Scientist: The target is a thioesterase domain-containing protein from Alphaproteobacteria: MSNSLPPFDPSEAAKFFFKHGHSGWLGLRYSAHADNWVELELPWREDLLGEPERAVLASGPIVSLMDMASGMSIWQAKGTFTPIATLDLRVDYQRPARERSAVWGRVECYRTTRSAAFVRGIAHDGDLDDPVAHVAGVFMTIDRDPRQGKVPAGQDAEGSQPGTGDA

The starting design is a 77-residue minibinder: MKAKVISNPNNDDSPELVDLLGLPVEEALAIVRKLLKGYDIATIEAELDEDDDDESIFAMAYDEDGRLVLFAVFKIR

The predicted pose of the binder on its target:
């Protein structure tokens, strides 16, 4: 009974966040989570291919997958939603995904401060020991008490959700 | 899942806890909306998740610029 809001749950939040916008268009799905990490799935889809002849998911959709998984991992680690904005996200591709395969993004939030969160993770197509890509990132977090009102000046008004990494 | 409602604004902060599990949807929505009104935010919404297996209420609050600043999920069933 220590707070008035339920703790963040990625499996329930996904139902809301993946209805709309870029994440909804991509068809992202919840896969799994634990204390400080979240895994999302980017299903294979013909209009998301990089090279039509190879039937392999393009790198752009995979970056979007990793950005969303990063944001969700931060909320999971903090136990609550808060507005965030991507400061840096590096995706180092090791190999193409398998033909006609979905790609999963598993991201851990390994450090949070008052104003920032740090993540690391992988994209994989079924084998965690043979990743498609590695990811590392830094996010600005907005320390706000909703009962106190407005977001401090200078925060990205549109960057409160994963996958929107706007200025 | 429990919701905390502040019911005594004068001198005491005497929050009430209301268990939403098993409540009719309209009652649960009303309780969630009342809880969100205790926050000083520009716009408040509560929305029923249409998942057949589980019923939940998505609670959202937005600031004056339309940015999502509060998000929570309350299980009803």
């Amino acid at each position: 009974m220590s707070n008035s809001l339920p703790p963040f749950d990625p499996s329930e939040a996904a139902k809301f966040f993946f209805k709309h916008g870029h994440s909804g268009w991509l068809g992202l799905r919840y896969s799994a989570h634990a204390d400080n990490w979240v895994e999302l799935e980017l299903p294979w889809r013909e209009d998301l291919l990089g090279e039509p002849e190879r039937a392999v998911l393009a790198s752009g959709p995979i970056v979007s997958l990793m950005d969303m998984a990063s944001g969700m991992s931060i909320w999971q680690a903090k136990g609550t939603f808060t507005p965030i904005a991507t400061l840096d996200l590096r995706v180092d591709y090791q190999r193409p995904a398998r033909e006609r395969s979905a790609v999963w993004g598993r991201v851990e939030c390994y450090r949070t401060t008052r104003s920032a969160a740090f993540v690391r993770g992988i994209a994989h197509d079924g084998d965690l020991d043979d990743p498609v890509a590695h990811v590392a990132g830094v996010f600005m977090t907005i320390d706000r008490d909703p009962r106190q009102g407005k977001v401090p000046a200078g925060q990205d008004a549109e960057g409160s959700q994963p996958g929107t990494g706007d200025a | 899942m429990k919701a905390k409602v502040i019911s005594n604004p004068n001198n005491d902060d005497s929050p009430e806890l209301v268990d939403l599990l098993g409540l009719p949807v309209e009652e649960a929505l009303a309780i969630v909306r009342k809880l969100l009104k205790g926050y000083d935010i520009a716009t408040i919404e509560a929305e029923l998740d249409e998942d057949d297996d589980d019923e939940s209420i998505f609670a959202m609050a937005y600031d004056e610029d339309g940015r999502l600043v509060l998000f929570a999920v309350f299980k009803i069933r």

How does it sit?

Colleague: Every structure and binding change here is computed, not measured. The binder's Phe71 lies against target Ala13, Phe16, Phe17 and Phe81, and its Phe58 and Met60 also meet target Phe16. Its Glu47 forms a salt bridge with target Lys19, while its Asp49 and Asp51 pair with target Lys15.

Scientist: In the first round, does a binder with threonine in place of Ile6 and glutamine in place of Asp49 bind better?

Colleague: Yes, predicted binding improves, and both swaps are kept. Binder position 49 gives up its salt bridge to target Lys15, but escapes the like charge of target Glu12 and hydrogen-bonds to target Lys19. Position 6 makes no lasting contact either way. Less repulsion may explain the gain, though neither swap is tested alone.

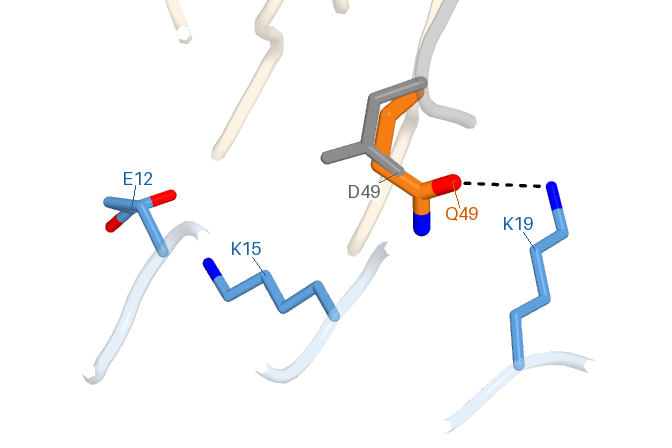
Glutamine (orange) in place of Asp49 (gray), with target Glu12, Lys15 and Lys19 in blue. Throughout, dashed lines are the polar contacts of just the one model drawn; only those that persist from model to model count as bonds in the text.

Scientist: Against the best design so far, does binding improve with aspartate in place of Met60 and tyrosine in place of Phe71?

Colleague: No, predicted binding declines sharply, and no reliable pose emerges. Both original side chains touch target Phe16. A charge or hydroxyl may be costly to bury in that aromatic patch.

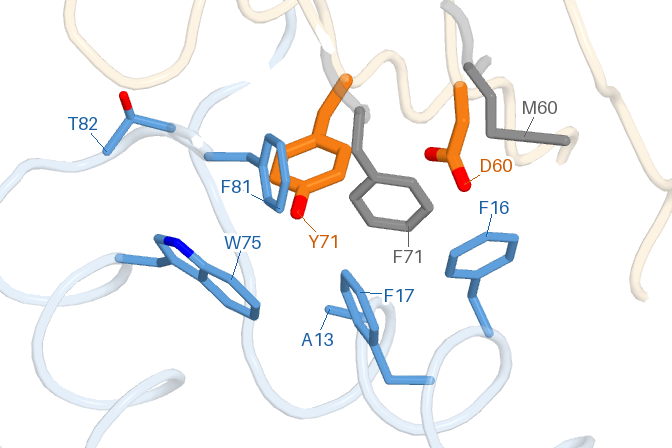
Tyrosine at 71 and aspartate at 60, overlaid on the earlier pose near target Phe16, Phe17 and Phe81.

Scientist: Is binding lower or higher with isoleucine in place of Val69 and tyrosine in place of Phe71?

Colleague: Much lower in the prediction, with no dependable placement. The binder's Val69 normally rests on target Pro83 and Arg144. The recurring tyrosine makes its hydroxyl a suspect, but it never appears alone.

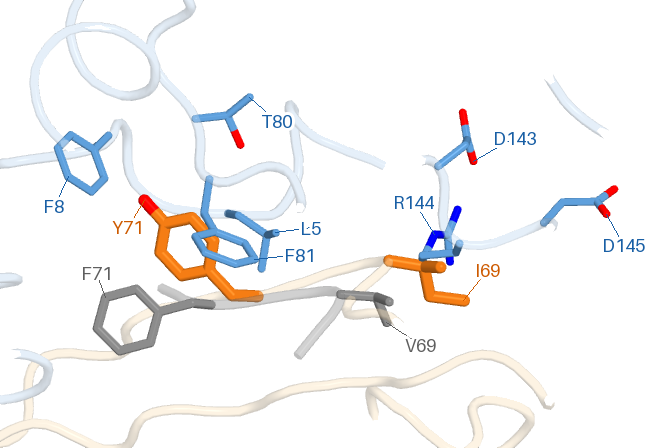
Tyrosine at 71 and isoleucine at 69, overlaid on the earlier pose near target Phe81 and Arg144.

Scientist: Do phenylalanine in place of Lys4, tryptophan in place of Tyr39, threonine in place of Asp51 and leucine in place of Phe74 enhance binding?

Colleague: No, they greatly reduce modelled binding and leave the pose uncertain. Beforehand, binder Tyr39 touches target Met1 and Leu5, binder Phe74 touches target Leu5 and Pro6, and binder Lys4 has no steady partner. Reshaping that packing, or losing the salt bridge from binder Asp51, could be responsible.

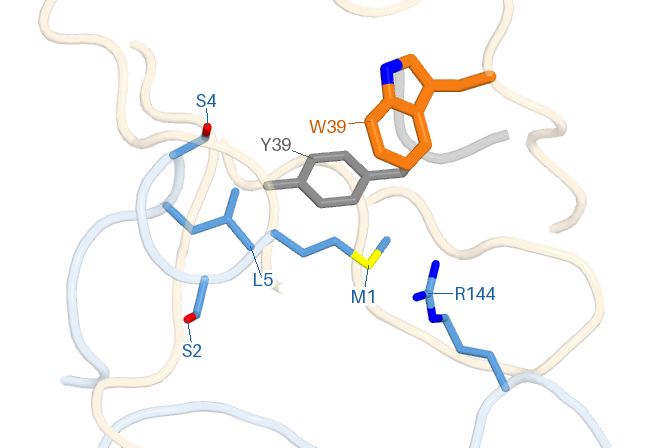
Tryptophan in place of Tyr39, overlaid on the earlier pose near target Met1 and Leu5.

Scientist: Do phenylalanine in place of Tyr39 and arginine in place of Gln49 improve on the best design so far?

Colleague: No, computed binding falls steeply, without a trustworthy pose. The binder loses a hydroxyl at 39 and gains a positive charge near target Lys15 and Lys19. Either might hurt.

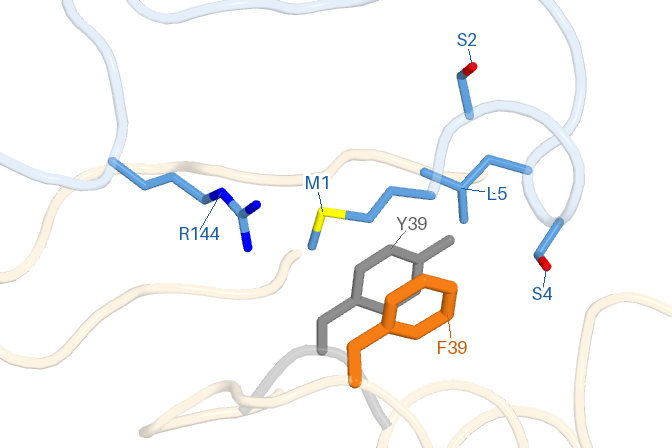
Phenylalanine in place of Tyr39, overlaid on the earlier pose near target Met1, Ser4 and Leu5.

Scientist: Is binding lower or higher with valine in place of Ile41, leucine in place of Glu47, leucine in place of Phe58 and methionine in place of Arg67?

Colleague: Far lower, as modelled, and the binder sits differently. Its position 47 loses the salt bridge to target Lys19, 58 keeps target Phe16 but loses Lys15, and 41 stops grazing target Arg144. Binder Met67 gains a contact with target Gln161, apparently too little to compensate.

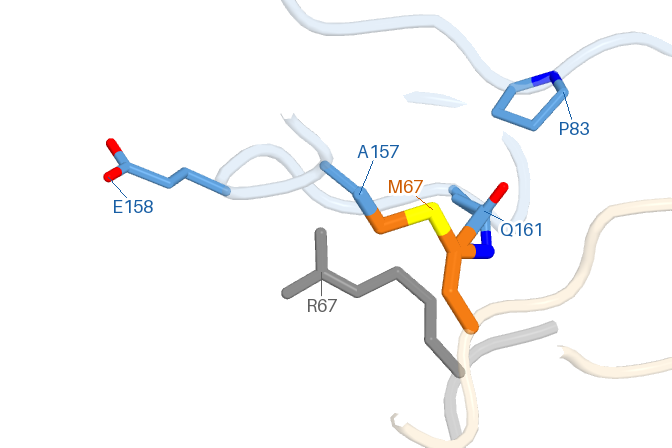
Methionine in place of Arg67 near target Glu158 and Gln161, with the old binder overlaid on the new pose.

Scientist: Do leucine in place of Tyr39, aspartate in place of Gln49, aspartate in place of Arg67 and isoleucine in place of Val73 enhance binding?

Colleague: No, they are predicted to weaken it greatly, with no clear pose. Binder Val73 lies against target Glu12, so this round may crowd that residue while returning a like charge beside it. The ring at binder position 39 also goes, leaving the cause unresolved.

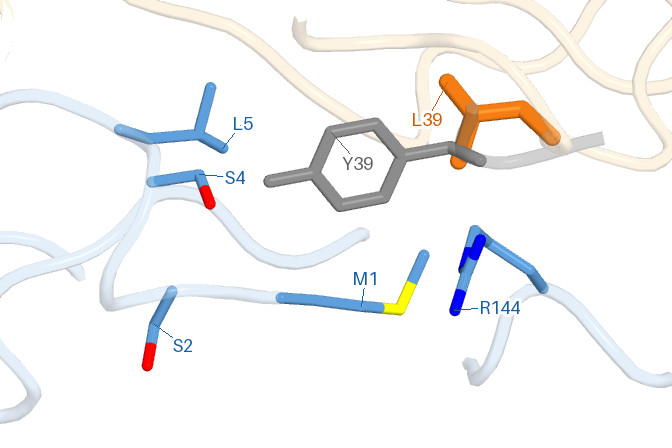
Leucine in place of Tyr39, overlaid on the earlier pose near target Met1 and Leu5.

Scientist: Compared with the best design so far, is binding improved by asparagine in place of Gln49, glutamate in place of Asp54, isoleucine in place of Val69 and methionine in place of Leu70?

Colleague: No, predicted binding declines, and the pose shifts. Binder Asn49 only brushes target Lys15, perhaps too short for the hydrogen bond to target Lys19, and binder Leu35 loses target Ser4. Binder Ile69 keeps target Pro83 and trades Arg144 for Pro146 and Val151. Binder positions 54 and 70 keep their partners.

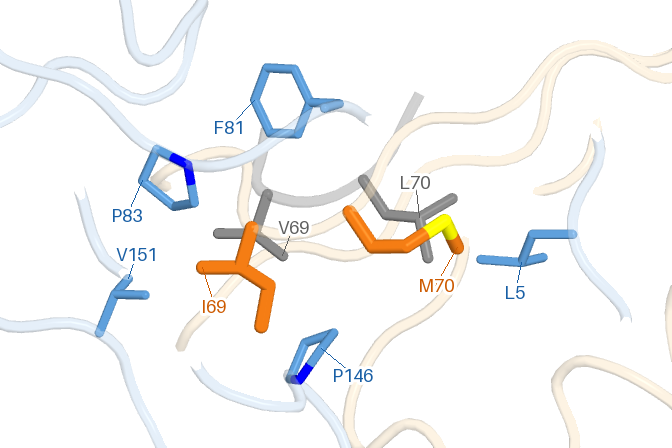
Isoleucine at 69 and methionine at 70 near target Leu5, Pro83 and Pro146, with the old binder overlaid.

Scientist: Is binding lower or higher with tryptophan in place of Phe58 and aspartate in place of Met60?

Colleague: Much lower by prediction, with no settled placement. Both original residues cover target Phe16. Aspartate again seems a poor partner for that ring, though tryptophan's bulk could also interfere.

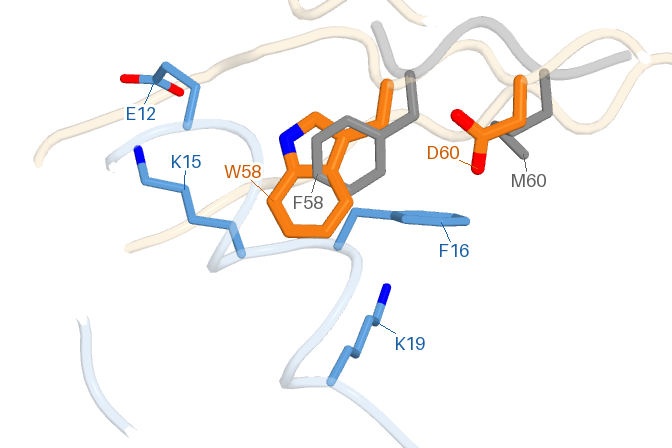
Tryptophan at 58 and aspartate at 60, overlaid on the earlier pose near target Lys15 and Phe16.

Scientist: Do asparagine in place of Asp13, phenylalanine in place of Met60, leucine in place of Val69 and isoleucine in place of Val73 enhance binding?

Colleague: No, they sharply reduce computed binding, and the pose is unreliable. Binder Asp13 has no stable contact, but the other swaps enlarge side chains already touching the target. Fit may therefore matter as much as hydrophobicity.

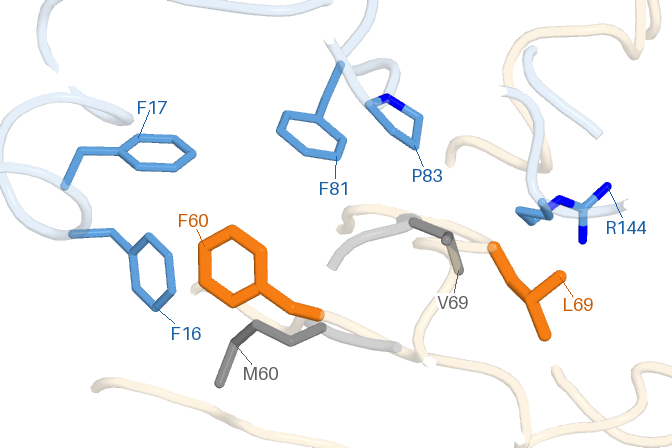
Leucine at 69 and phenylalanine at 60, overlaid on the earlier pose near target Phe16, Pro83 and Arg144.

Scientist: Do asparagine in place of Gln49, valine in place of both Leu70 and Phe74, and glutamate in place of Lys75 improve on the best design so far?

Colleague: No, expected binding drops heavily, with no convincing pose. The smaller valines may weaken packing against target Leu5 and Pro6. Binder Lys75 forms a salt bridge with target Glu12, which glutamate would probably repel.

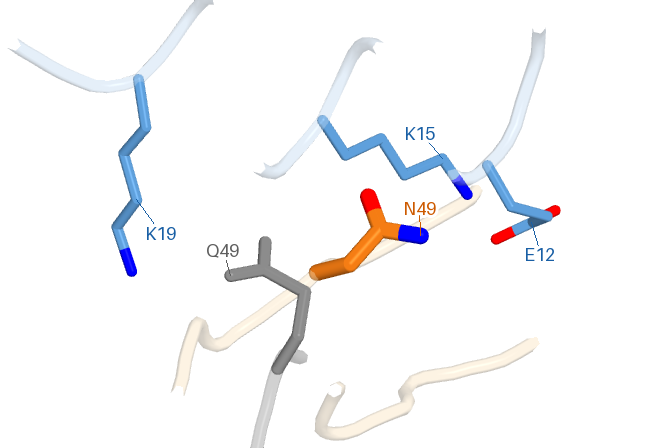
Asparagine in place of Gln49, overlaid on the earlier pose near target Glu12, Lys15 and Lys19.

Scientist: Is binding lower or higher with phenylalanine in place of Gln49?

Colleague: Higher in the prediction, and this lone swap carries forward. The pose shifts, and the hydrogen bond to target Lys19 gives way to packing against target Lys15. Lysine has a long hydrocarbon stem beneath its charge, which plausibly suits the ring.

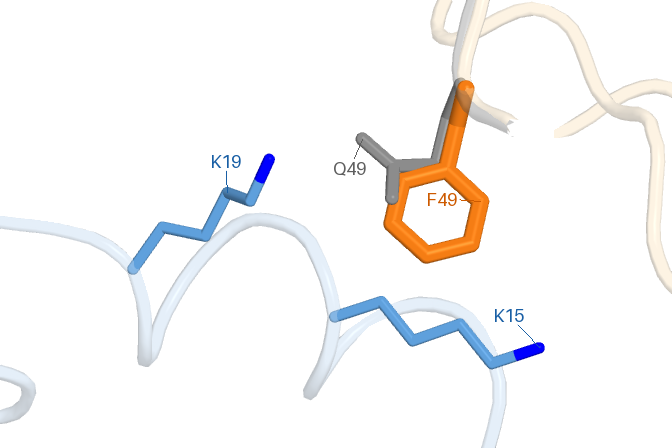
Phenylalanine in place of Gln49 near target Lys15 and Lys19, with the old binder overlaid.

Scientist: Do glutamate in place of Asp54, isoleucine in place of Ser56, methionine in place of Leu68 and threonine in place of Val73 enhance binding?

Colleague: Yes, they enhance modelled binding, and all are kept. Binder Glu54 retains the salt bridge to target Lys15, adds packing there and no longer sits close to target Glu12. Binder Ile56 presses against both, where serine only grazed the glutamate. Binder Thr73 adds a hydrogen bond to target Glu12, and binder Met68 trades target Phe17 for Phe16 while keeping Phe81.

Elsewhere, binder Arg67 gains target Glu158, while binder Val69, Phe74 and Lys75 lose target Pro83, Leu5 and Glu12, respectively. A closer fit along the target helix may outweigh those losses, but no single swap can take the credit.

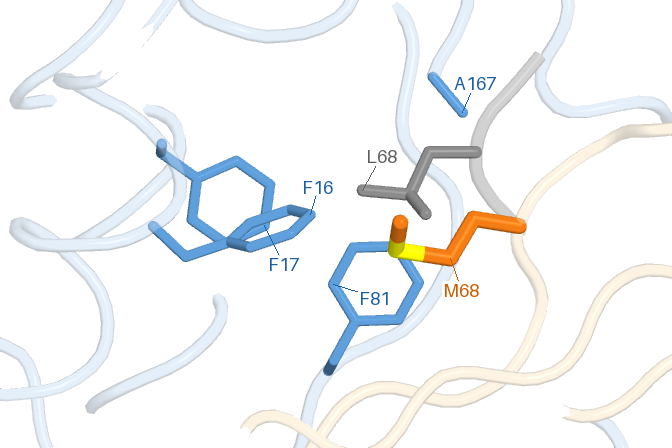
Methionine in place of Leu68, with target Phe16, Phe17 and Phe81.

Scientist: Against the best design so far, does binding improve with aspartate in place of Asn11 and phenylalanine in place of Tyr62?

Colleague: No, predicted binding declines greatly, and the placement becomes doubtful. Neither original residue steadily touches the target, so the contacts don't explain this.

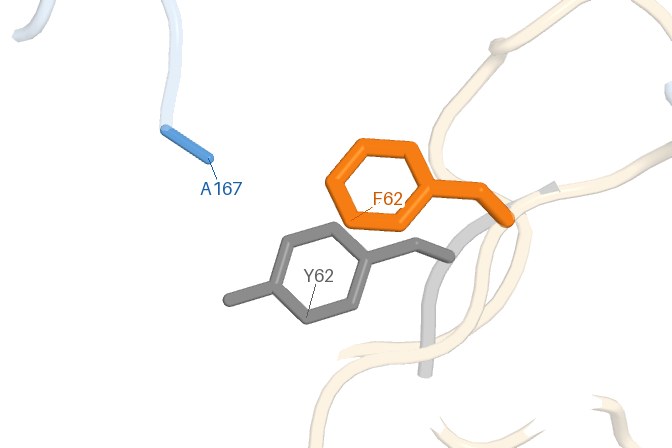
Phenylalanine in place of Tyr62, overlaid on the earlier pose with target Ala167.

Scientist: Is binding lower or higher with isoleucine in place of Met1, asparagine in place of Asp12, histidine in place of Phe71 and leucine in place of Phe74?

Colleague: Far lower, as computed, with no reliable pose. Binder Met1 and Asp12 have no lasting contacts to lose. The more polar histidine may suit the target's aromatic patch poorly, and leucine may cover target Pro6 less well.

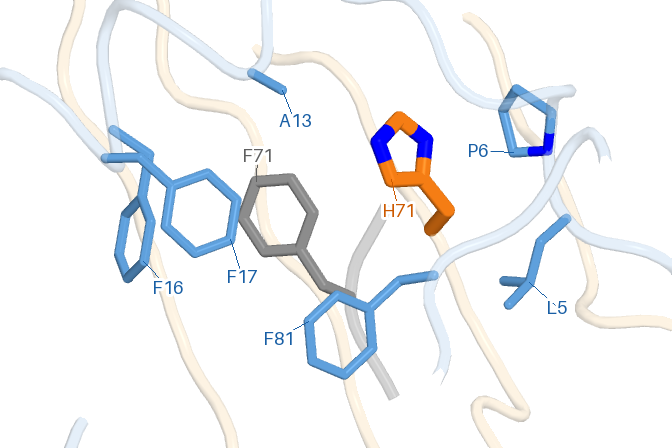
Histidine in place of Phe71, overlaid on the earlier pose near target Ala13, Phe16, Phe17 and Phe81.

Scientist: Which design is best overall?

Colleague: The one from round thirteen, carrying Thr6, Phe49, Glu54, Ile56, Met68 and Thr73. It has a confidently modelled interface and is predicted to bind far better than the start: MKAKVTSNPNNDDSPELVDLLGLPVEEALAIVRKLLKGYDIATIEAELFEDDDEEIIFAMAYDEDGRMVLFATFKIR

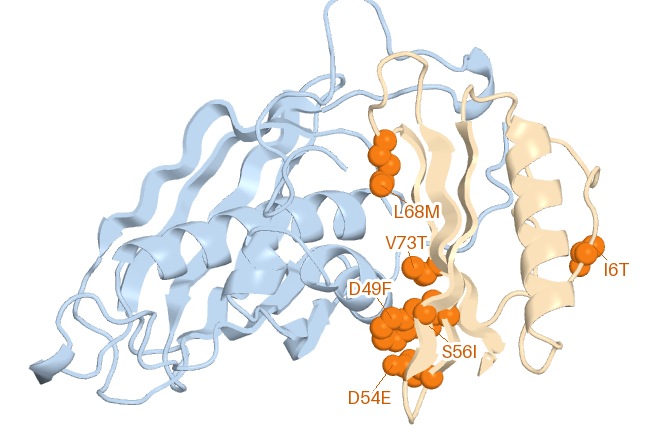
The final complex, with the target pale blue, the binder pale orange and side chains changed from the start as orange spheres.

Scientist: So what does this target want from a binder?

Colleague: The predictions favor hydrophobic cover for the patch around target Phe16, Phe17 and Phe81, supplied by binder Phe71, Phe58, Met60 and Met68. Along the target's charged helix, they favor packing combined with polar partners: binder Phe49, Ile56 and Glu54 around target Lys15, binder Thr73's hydroxyl at target Glu12, and binder Glu47 opposite target Lys19. The binder's large Tyr39, Leu70 and Phe74 cover the target's Ser4 to Pro6 stretch, while its compact Val69 makes a backbone hydrogen bond to target Arg144.

They disfavor more polar rings at binder position 71, aspartate at 60, extra bulk at 69, smaller residues at 74 and replacing Tyr39. Those warnings are tentative, because each comes from swaps made in combination.